Mutating a minibinder against a Streptomyces STAS domain-containing protein

The starting design was a helical minibinder of 92 residues that lay against its target, a STAS domain-containing protein from an unclassified Streptomyces, mainly through its fourth helix. All structures and binding outcomes described here were computed, not measured.

Target sequence: MSYDQPRIEVLLDQDEVRVVVLSGEFDIDNVEPVREVLTAAARDGVRRVVDVTRLVFADSSLLTTLLASRRDGPLVLAGPVPPQFAQLLRLSSAESVLEIAPTLDDARSFRPSPRRDP

Starting binder sequence: ELRRRIEKLLRQLIQLAKGDDPEEVLEEFLSIFEEFPHKPEDIDEEFIEELFEKVSDFMDEYAKSNGYPEEVAVEFRAAFVDVLFFVIEALQ

Predicted structure:
Amino acid sequence: MSYDQPRIEVLLDQDEVRVVVLSGEFDIDNVEPVREVLTAAARDGVRRVVDVTRLVFADSSLLTTLLASRRDGPLVLAGPVPPQFAQLLRLSSAESVLEIAPTLDDARSFRPSPRRDP
Amino acid sequence: ELRRRIEKLLRQLIQLAKGDDPEEVLEEFLSIFEEFPHKPEDIDEEFIEELFEKVSDFMDEYAKSNGYPEEVAVEFRAAFVDVLFFVIEALQ
Repeated sequence: MSYDQPRIEVLLDQDEVRVVVLSGEFDIDNVEPVREVLTAAARDGVRRVVDVTRLVFADSSLLTTLLASRRDGPLVLAGPVPPQFAQLLRLSSAESVLEIAPTLDDARSFRPSPRRDP
Repeated sequence: ELRRRIEKLLRQLIQLAKGDDPEEVLEEFLSIFEEFPHKPEDIDEEFIEELFEKVSDFMDEYAKSNGYPEEVAVEFRAAFVDVLFFVIEALQ
């Protein structure tokens, strides 16, 4: 498993959307770069999409980082959410406070208005 | 050791909580664990299910009673889920 290493990929901006793809396993030891990338995207004024489809494992440190990043602007997670992370979201009720789209295409189309959420 | 790990994680969560006395919250939380097994082999699936239910009920009631924003309540529950995953892993 070298493929279980945490990995952060930042896709080229398209239509003022920046997609950050998270792969592998995230915990307190490696979550800080996620915060840095999301902060930079907010400063650049792009809409932020976090693709979580390739997560193998994530604990509350990643979830807390994603939640805290919302103070810098809207954030949308692109699913389908992998089973382990889905369980964390369900058990914590994070789905009530995070915007999660079923697919990356849906996430890219998301508008930053809460009242227009499909 | 297991109890100490759980206490450490709960203290981290409580420090994220808005304005409450962390020591009082921790003491109330630990009372849920008074019958917590000291040995990993005493932890079975039935204990895990009961523990999750009791802590979930505590978290919901505590967040509502103290007026925590939903986001803080989510972070609180997420830290407990970390503890559950750690306990389950210890059974392996």

Along helix 4, binder Val74 sat against target Ser92, Ala94 and Val97, and binder Val81 against target Leu88 and Leu91. Binder Asp82 hydrogen-bonded to target Ser60, including its backbone, despite the nearby negative charge of target Asp59. Binder Glu71 formed a salt bridge with target Arg70, while binder Phe52, on helix 3, rested on target Leu91. Every mutation below was made in the binder, and each trial was built on and compared with the best design so far.

Trial 1, Glu45Gln, was predicted to be neutral. The helix 3 glutamate had no lasting contact with the target, and the glutamine only grazed target Gln87 and Arg90. Charge at this peripheral position seemed to matter little, and the starting design was retained.

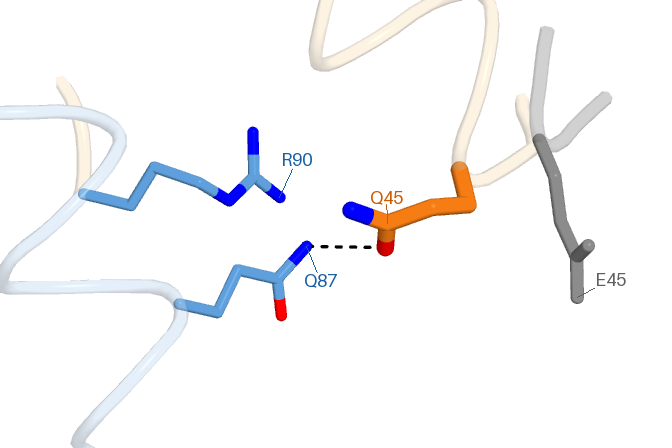
Glu45Gln near target Gln87 and Arg90, with the old binder overlaid on the new pose, the old side chain gray, the new one orange and target residues blue. In every panel, a dashed line is a polar contact in that particular model; the description keeps to bonds found in a majority of the models.

In trial 2, Glu70Gly/Glu71Leu/Ala78Leu, computed binding went down sharply, and the binder could not be placed reliably. Binder Glu70 had touched target Val97, Glu71 had met target Leu67 and Arg70, and Ala78 had sat against target Ser60. Glycine tends to weaken helices, leucine cannot form a salt bridge, and a larger residue at 78 may crowd the interface. Any of these could have contributed.

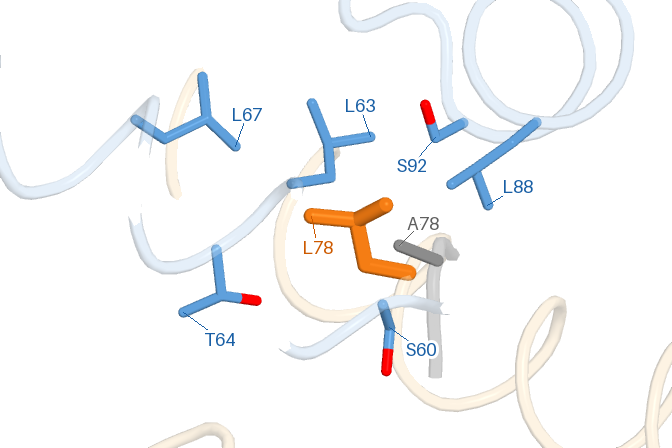
Ala78Leu with target Ser60, Leu63, Thr64, Leu67, Leu88 and Ser92.

Trial 3, Phe52Ile/Val74Ala/Val81Asn, was predicted to be strongly deleterious and yielded no dependable pose. All three original residues had made nonpolar contacts around target Leu88 to Val97. Shrinking two and making the third polar probably stripped away hydrophobic packing, though their separate effects are unknown.

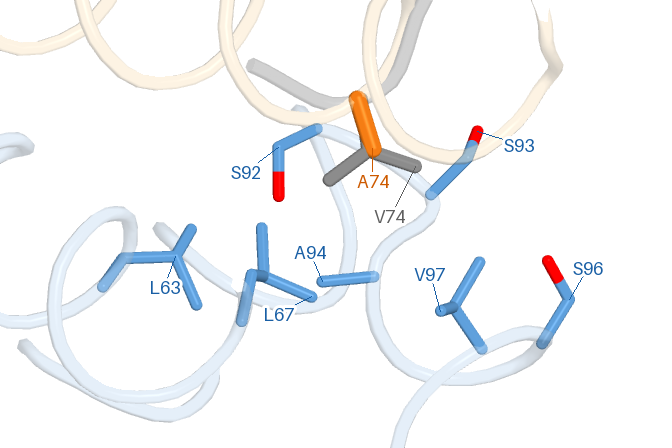
Val74Ala with target Ser92, Ala94, Val97 and neighboring residues.

With Val74Gln alone, in trial 4, computed binding fell steeply and the pose became uncertain. The valine had nestled against target Ser92, Ala94 and Val97. A polar amide is costly to bury without hydrogen-bond partners, which suggests that this spot prefers a nonpolar side chain.

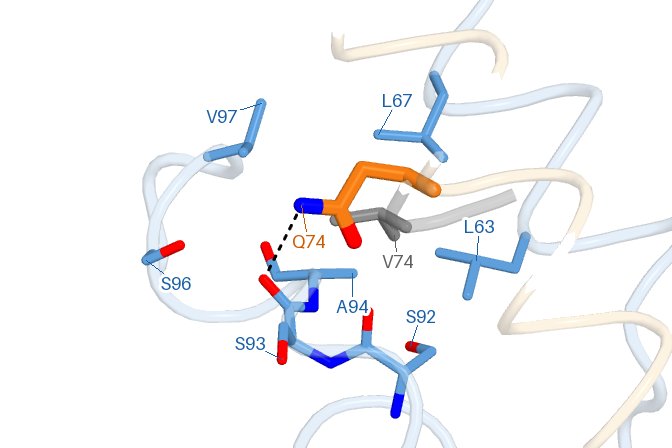
Val74Gln with target Leu63, Leu67, Ser92, Ala94 and Val97.

Asp82Glu, in trial 5, was predicted to be deleterious, leaving no trustworthy pose. Glutamate keeps the charge but is one methylene longer. The shorter aspartate may better fit the hydrogen-bond geometry at target Ser60, with the like charge of target Asp59 so close.

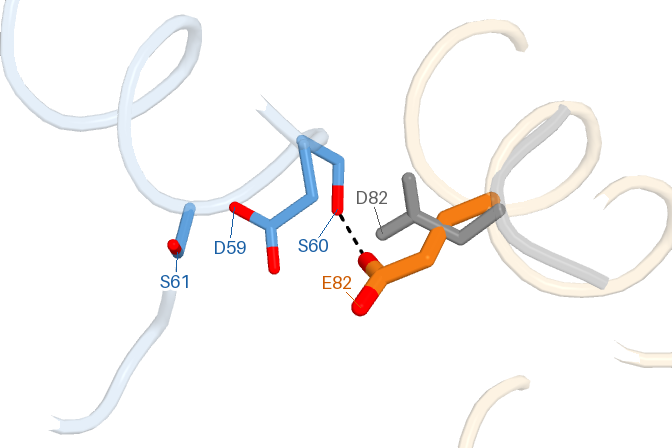
Asp82Glu with target Asp59, Ser60 and Ser61.

Trial 6 introduced Phe52His/Glu53Gly/Arg77Lys, and computed binding went up. Binder His52 kept the ring contact with target Leu91 and added a hydrogen bond to its backbone, which phenylalanine's side chain cannot do. Binder Lys77 still lay against target Ser92, but traded arginine's hydrogen bond to that backbone for one to target Ser93, which binder Val74 now also touched. Position 53 stayed off the interface. The new polar contacts plausibly helped, though no mutation was isolated, and all three were carried forward.

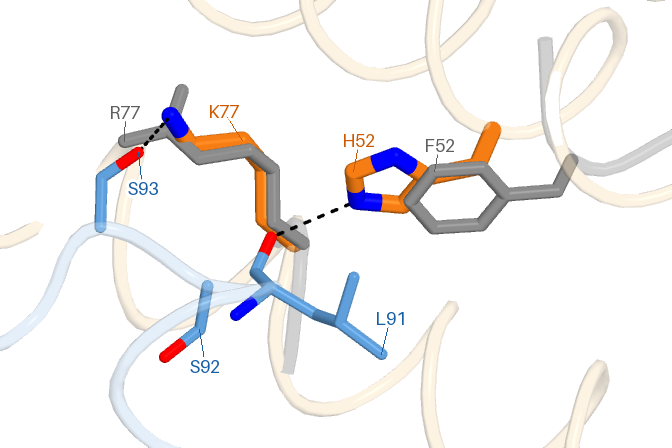
Arg77Lys and Phe52His with target Leu91, Ser92 and Ser93.

Trial 7, Gln12Phe/Ser65Lys/Val74Ile, was predicted to be beneficial. Binder Ile74 met the same target residues as valine, Ser92, Ser93, Ala94 and Val97, and its extra carbon may have filled the space more snugly. Positions 12 and 65 made no lasting target contact, but a salt bridge appeared between binder Arg5, on helix 1, and target Asp59. The credit cannot be divided, and the triple mutant became the best design so far.

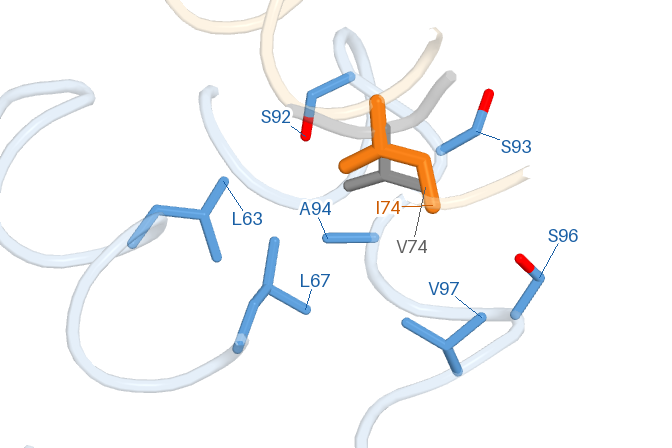
Val74Ile with target Ser92, Ser93, Ala94, Val97 and neighboring residues.

Computed binding went down with Val55Ala in trial 8. Neither side chain at this helix 3 position engaged the target, so the contacts offer no explanation. The valine may have supported the binder's own core.

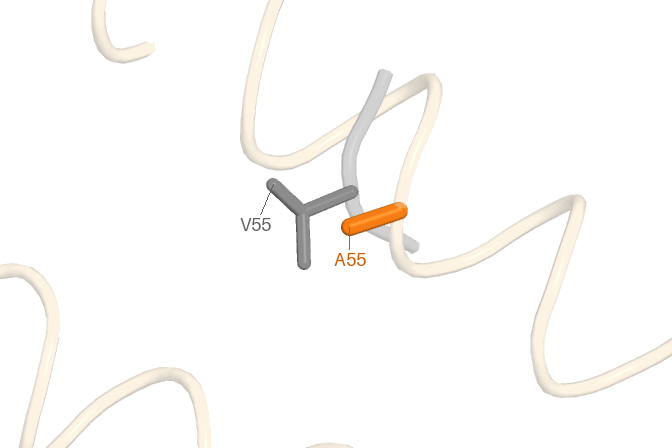
Val55Ala, with no target residue near enough to be drawn.

Trial 9, Glu71Met/Glu75Lys/Phe85Asn, was predicted to be highly deleterious. Binder Met71 touched target Leu67 but gave up the salt bridge to target Arg70. Binder Lys75 only brushed target Thr64, and Asn85 lost the phenylalanine's contacts with target Gln84, Gln87 and Leu88. Losing either the charge pair or the aromatic packing could have been costly.

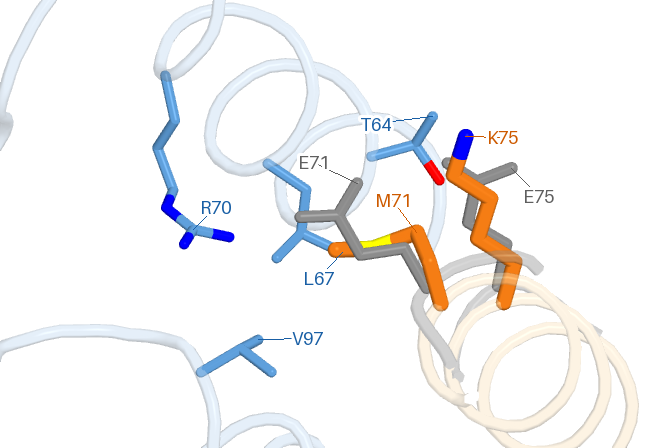
Glu71Met and Glu75Lys with target Thr64, Leu67, Arg70 and Val97.

In trial 10, Glu75Ser, computed binding went down. The glutamate had only skimmed target Thr64 and Leu67, whereas the serine hydrogen-bonded to Thr64, and binder Ile74 gained contact with Leu67. Elsewhere, binder Arg5 lost its salt bridge to target Asp59, and binder Phe85 left target Leu88. The local gains apparently failed to repay the distant losses, a reason to inspect the whole interface after any mutation.

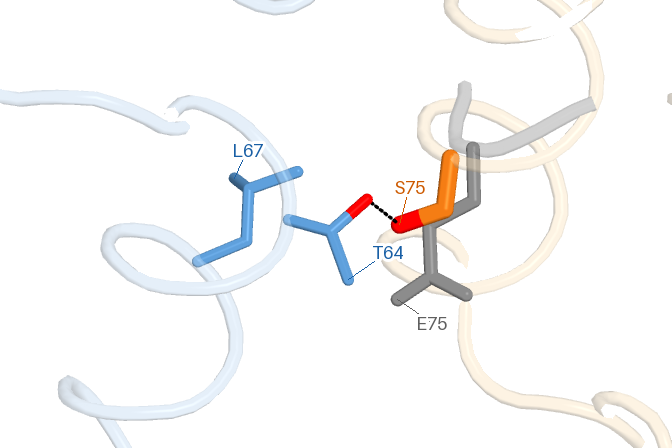
Glu75Ser with target Thr64 and Leu67.

Arg5Leu/Glu70Asp/Asp82Pro, in trial 11, sent computed binding far down, with no reliable pose. Leucine could not replace arginine's salt bridge to target Asp59, and aspartate shortened a side chain that by then hydrogen-bonded to target Ser96. Proline removed the carboxylate facing target Ser60 and probably distorted helix 4 as well.

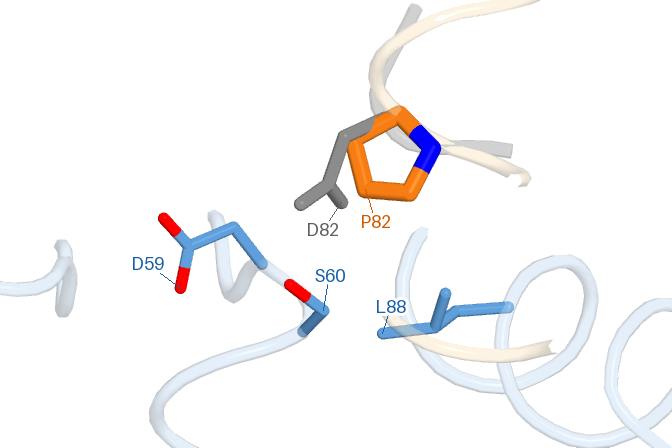
Asp82Pro with target Asp59, Ser60 and Leu88.

Trial 12, Glu89Met, was predicted to be beneficial. Neither residue, near the end of helix 4, held a persistent target contact, so the interface does not explain the gain. Removing a negative charge from an acidic binder may have helped indirectly. Met89 joined the best design so far.

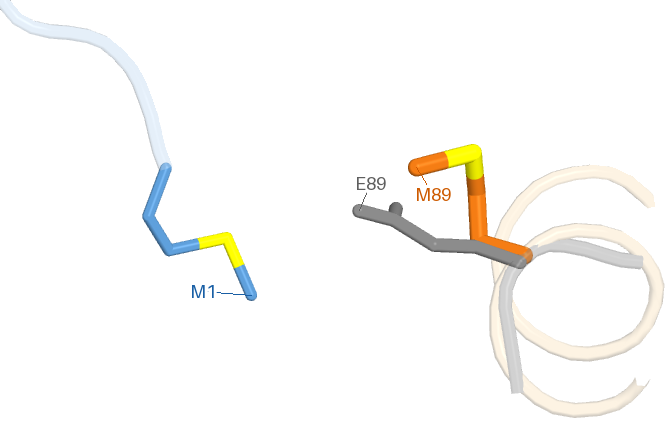
Glu89Met with target Met1.

For Leu9Met/Glu45Gln/Phe85Lys, in trial 13, computed binding dropped sharply. Positions 9 and 45 were off the interface, and binder Phe85 itself no longer had a stable target contact. Its lysine replacement grazed target Gln84 and Gln87, while the salt bridge from binder Arg5 to target Asp59 disappeared. Since Glu45Gln had been neutral in the starting design, the other mutations are likelier causes.

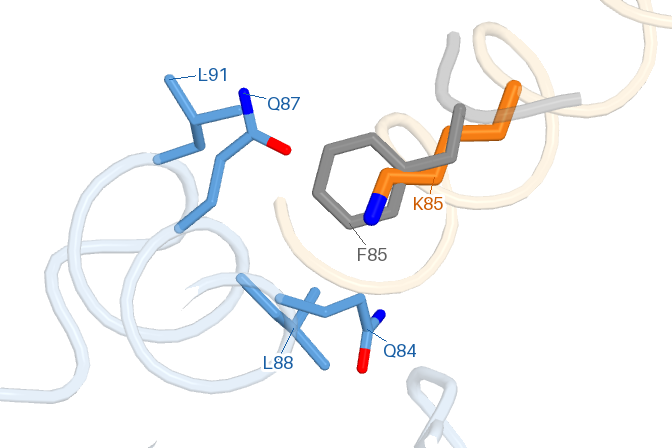
Phe85Lys with target Gln84, Gln87, Leu88 and Leu91.

Trial 14, Arg5Met/Glu45Gln/Val72Arg, was predicted to be strongly deleterious. Uncharged Met5 lost the pairing with target Asp59, and the other positions made no lasting target contact before or after. The missing salt bridge is the visible change, but arginine at 72 might also have disturbed the binder's fold.

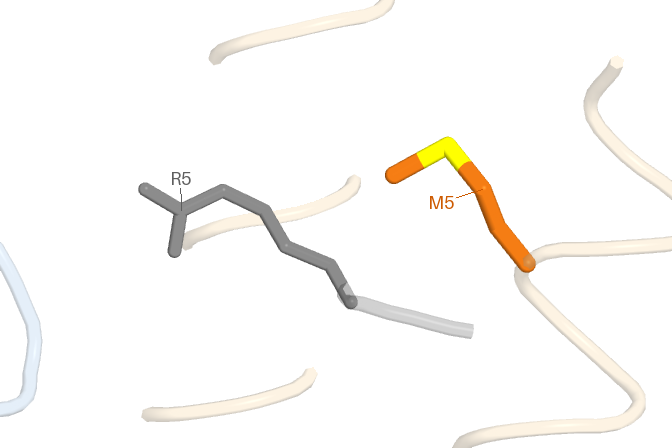
Arg5Met, with the old binder overlaid on the new pose and no target residue close enough to draw.

Trial 15 combined Phe36Ala/Phe85Lys/Met89Glu, and computed binding went down a long way. Binder Lys85 again only brushed target Gln84 and Gln87, and binder Glu75 settled against target Thr64. Positions 36, in a loop, and 89 remained off the interface. These contacts explain little, but the set reversed the favorable mutation of trial 12 and removed aromatic rings that may have braced the binder.

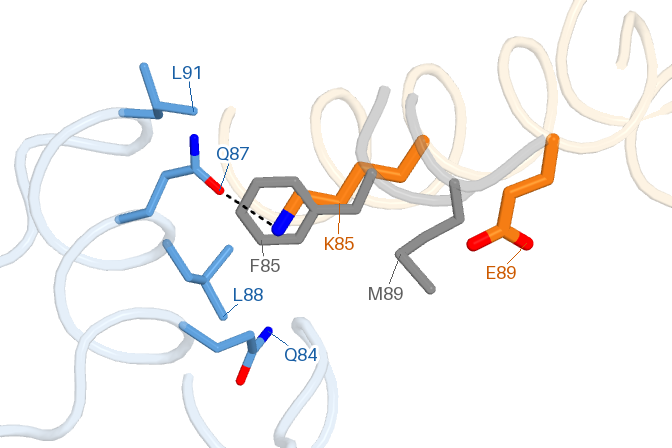
Phe85Lys and Met89Glu with target Gln84, Gln87, Leu88 and Leu91.

Asp82Glu returned in trial 16 and was predicted to be highly deleterious. This time the model showed the glutamate still hydrogen-bonding to target Ser60 and still near the charge of target Asp59, but without aspartate's snug packing against both. Together with trial 5, this suggests that side-chain length matters here even when the hydrogen bonds survive.

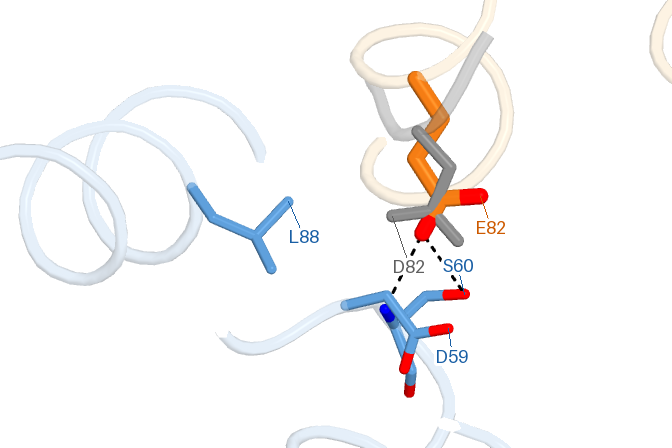
Asp82Glu with target Asp59, Ser60 and Leu88.

With Arg4Lys/Arg5Gln/Lys54Glu, in trial 17, computed binding fell steeply. Binder Lys4 lost arginine's faint contact with target Ile28, Gln5 lost the salt bridge to target Asp59, and position 54 stayed clear of the target. The binder also became more negative, which may suit this acidic target poorly.

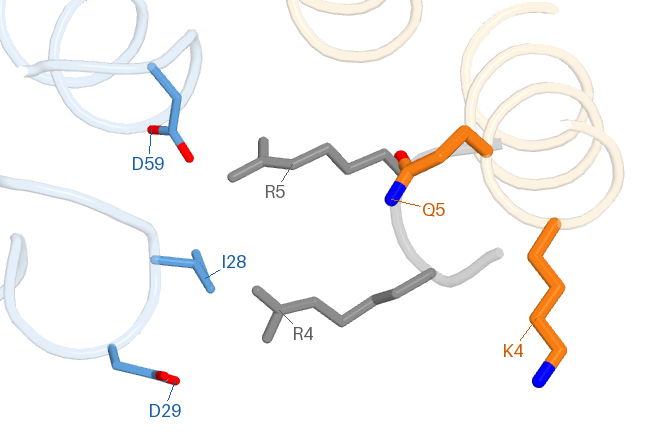
Arg5Gln and Arg4Lys with target Ile28, Asp29 and Asp59.

Trial 18, Ala79Leu/Val81Trp/Phe85Leu, was predicted to be strongly deleterious. Binder Trp81 kept valine's contacts with target Leu88 and Leu91 and reached target Gln87 too. Binder Leu79, like the alanine, only grazed target Ser60, and Leu85 brushed target Phe57 and Gln84. The added bulk may have kept helix 4 from seating well, although no single mutation can be blamed.

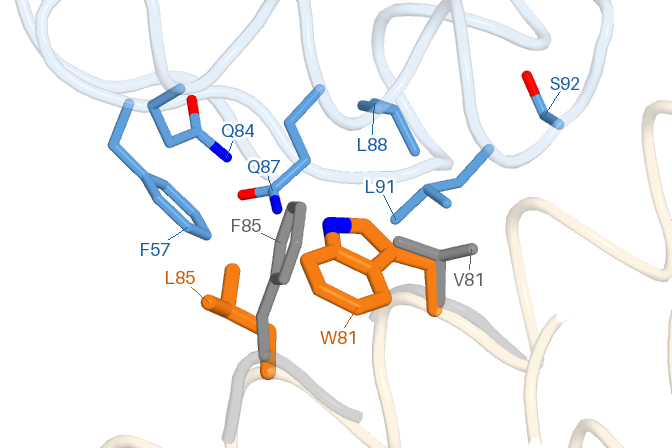
Val81Trp and Phe85Leu with target Phe57, Gln84, Gln87, Leu88 and Leu91.

In trial 19, Lys64Glu/Val81Leu/Phe85Lys, computed binding went down sharply. Binder Leu81 met target Leu88 and Leu91 as valine had, Lys85 skimmed target Gln84 and Gln87, and position 64 remained off the interface. Binder His52 lost its hydrogen bond to the backbone of target Leu91. The larger leucine may have nudged that region, but Phe85Lys had also accompanied earlier large predicted losses.

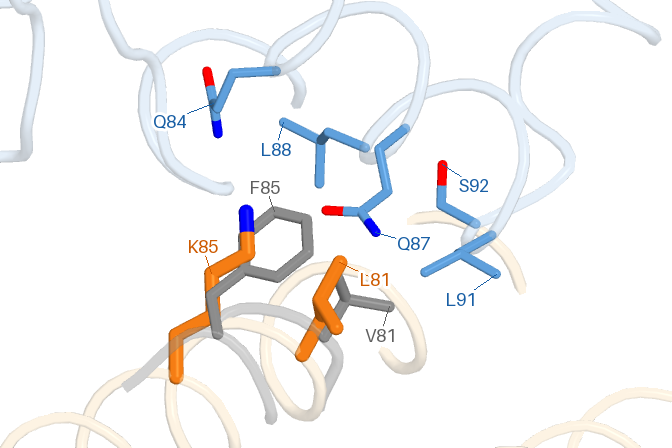
Val81Leu and Phe85Lys with target Gln84, Gln87, Leu88, Leu91 and Ser92.

The best design overall came from trial 12 and carried Gln12Phe/Phe52His/Glu53Gly/Ser65Lys/Val74Ile/Arg77Lys/Glu89Met. Its computed binding was far better than that of the starting design, and its interface was modelled with confidence.

Final binder sequence: ELRRRIEKLLRFLIQLAKGDDPEEVLEEFLSIFEEFPHKPEDIDEEFIEELHGKVSDFMDEYAKKNGYPEEVAIEFKAAFVDVLFFVIMALQ

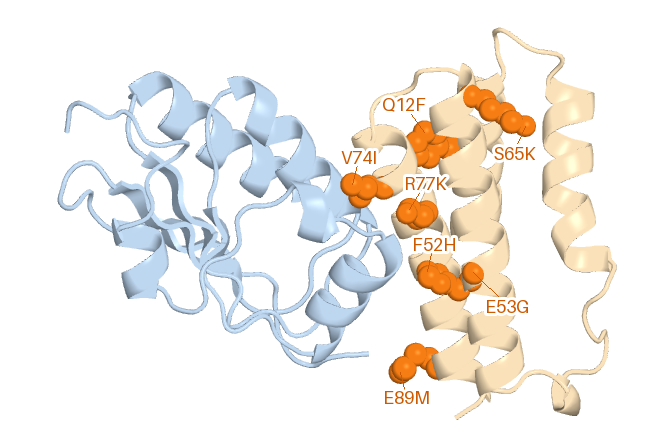
The whole final complex, with the target pale blue, the binder pale orange and side chains that differ from the start shown as orange spheres.

For this target, the predictions favor a binder helix with compact, branched nonpolar residues at its center: Ile74 against target Ser92 through Ala94 and Val97, and Val81 against target Leu88 and Leu91. A small Ala78 and a short, acidic Asp82 face target Ser60. Around these, the favored design places binder Arg5 by target Asp59, Glu71 by target Arg70, Glu70 by target Ser96, Lys77 by target Ser93, and His52 by the backbone of target Leu91. Away from steady contact, the predictions also favor Val55 and Met89, and Glu75 over serine.

The clearest things to avoid, from single mutations, are glutamine at binder position 74 and glutamate at 82. Designs that removed the positive charge at 5, replaced Glu71, changed Val81 or replaced Phe85 all had much weaker predicted binding, though those mutations always came with others and their individual costs remain uncertain.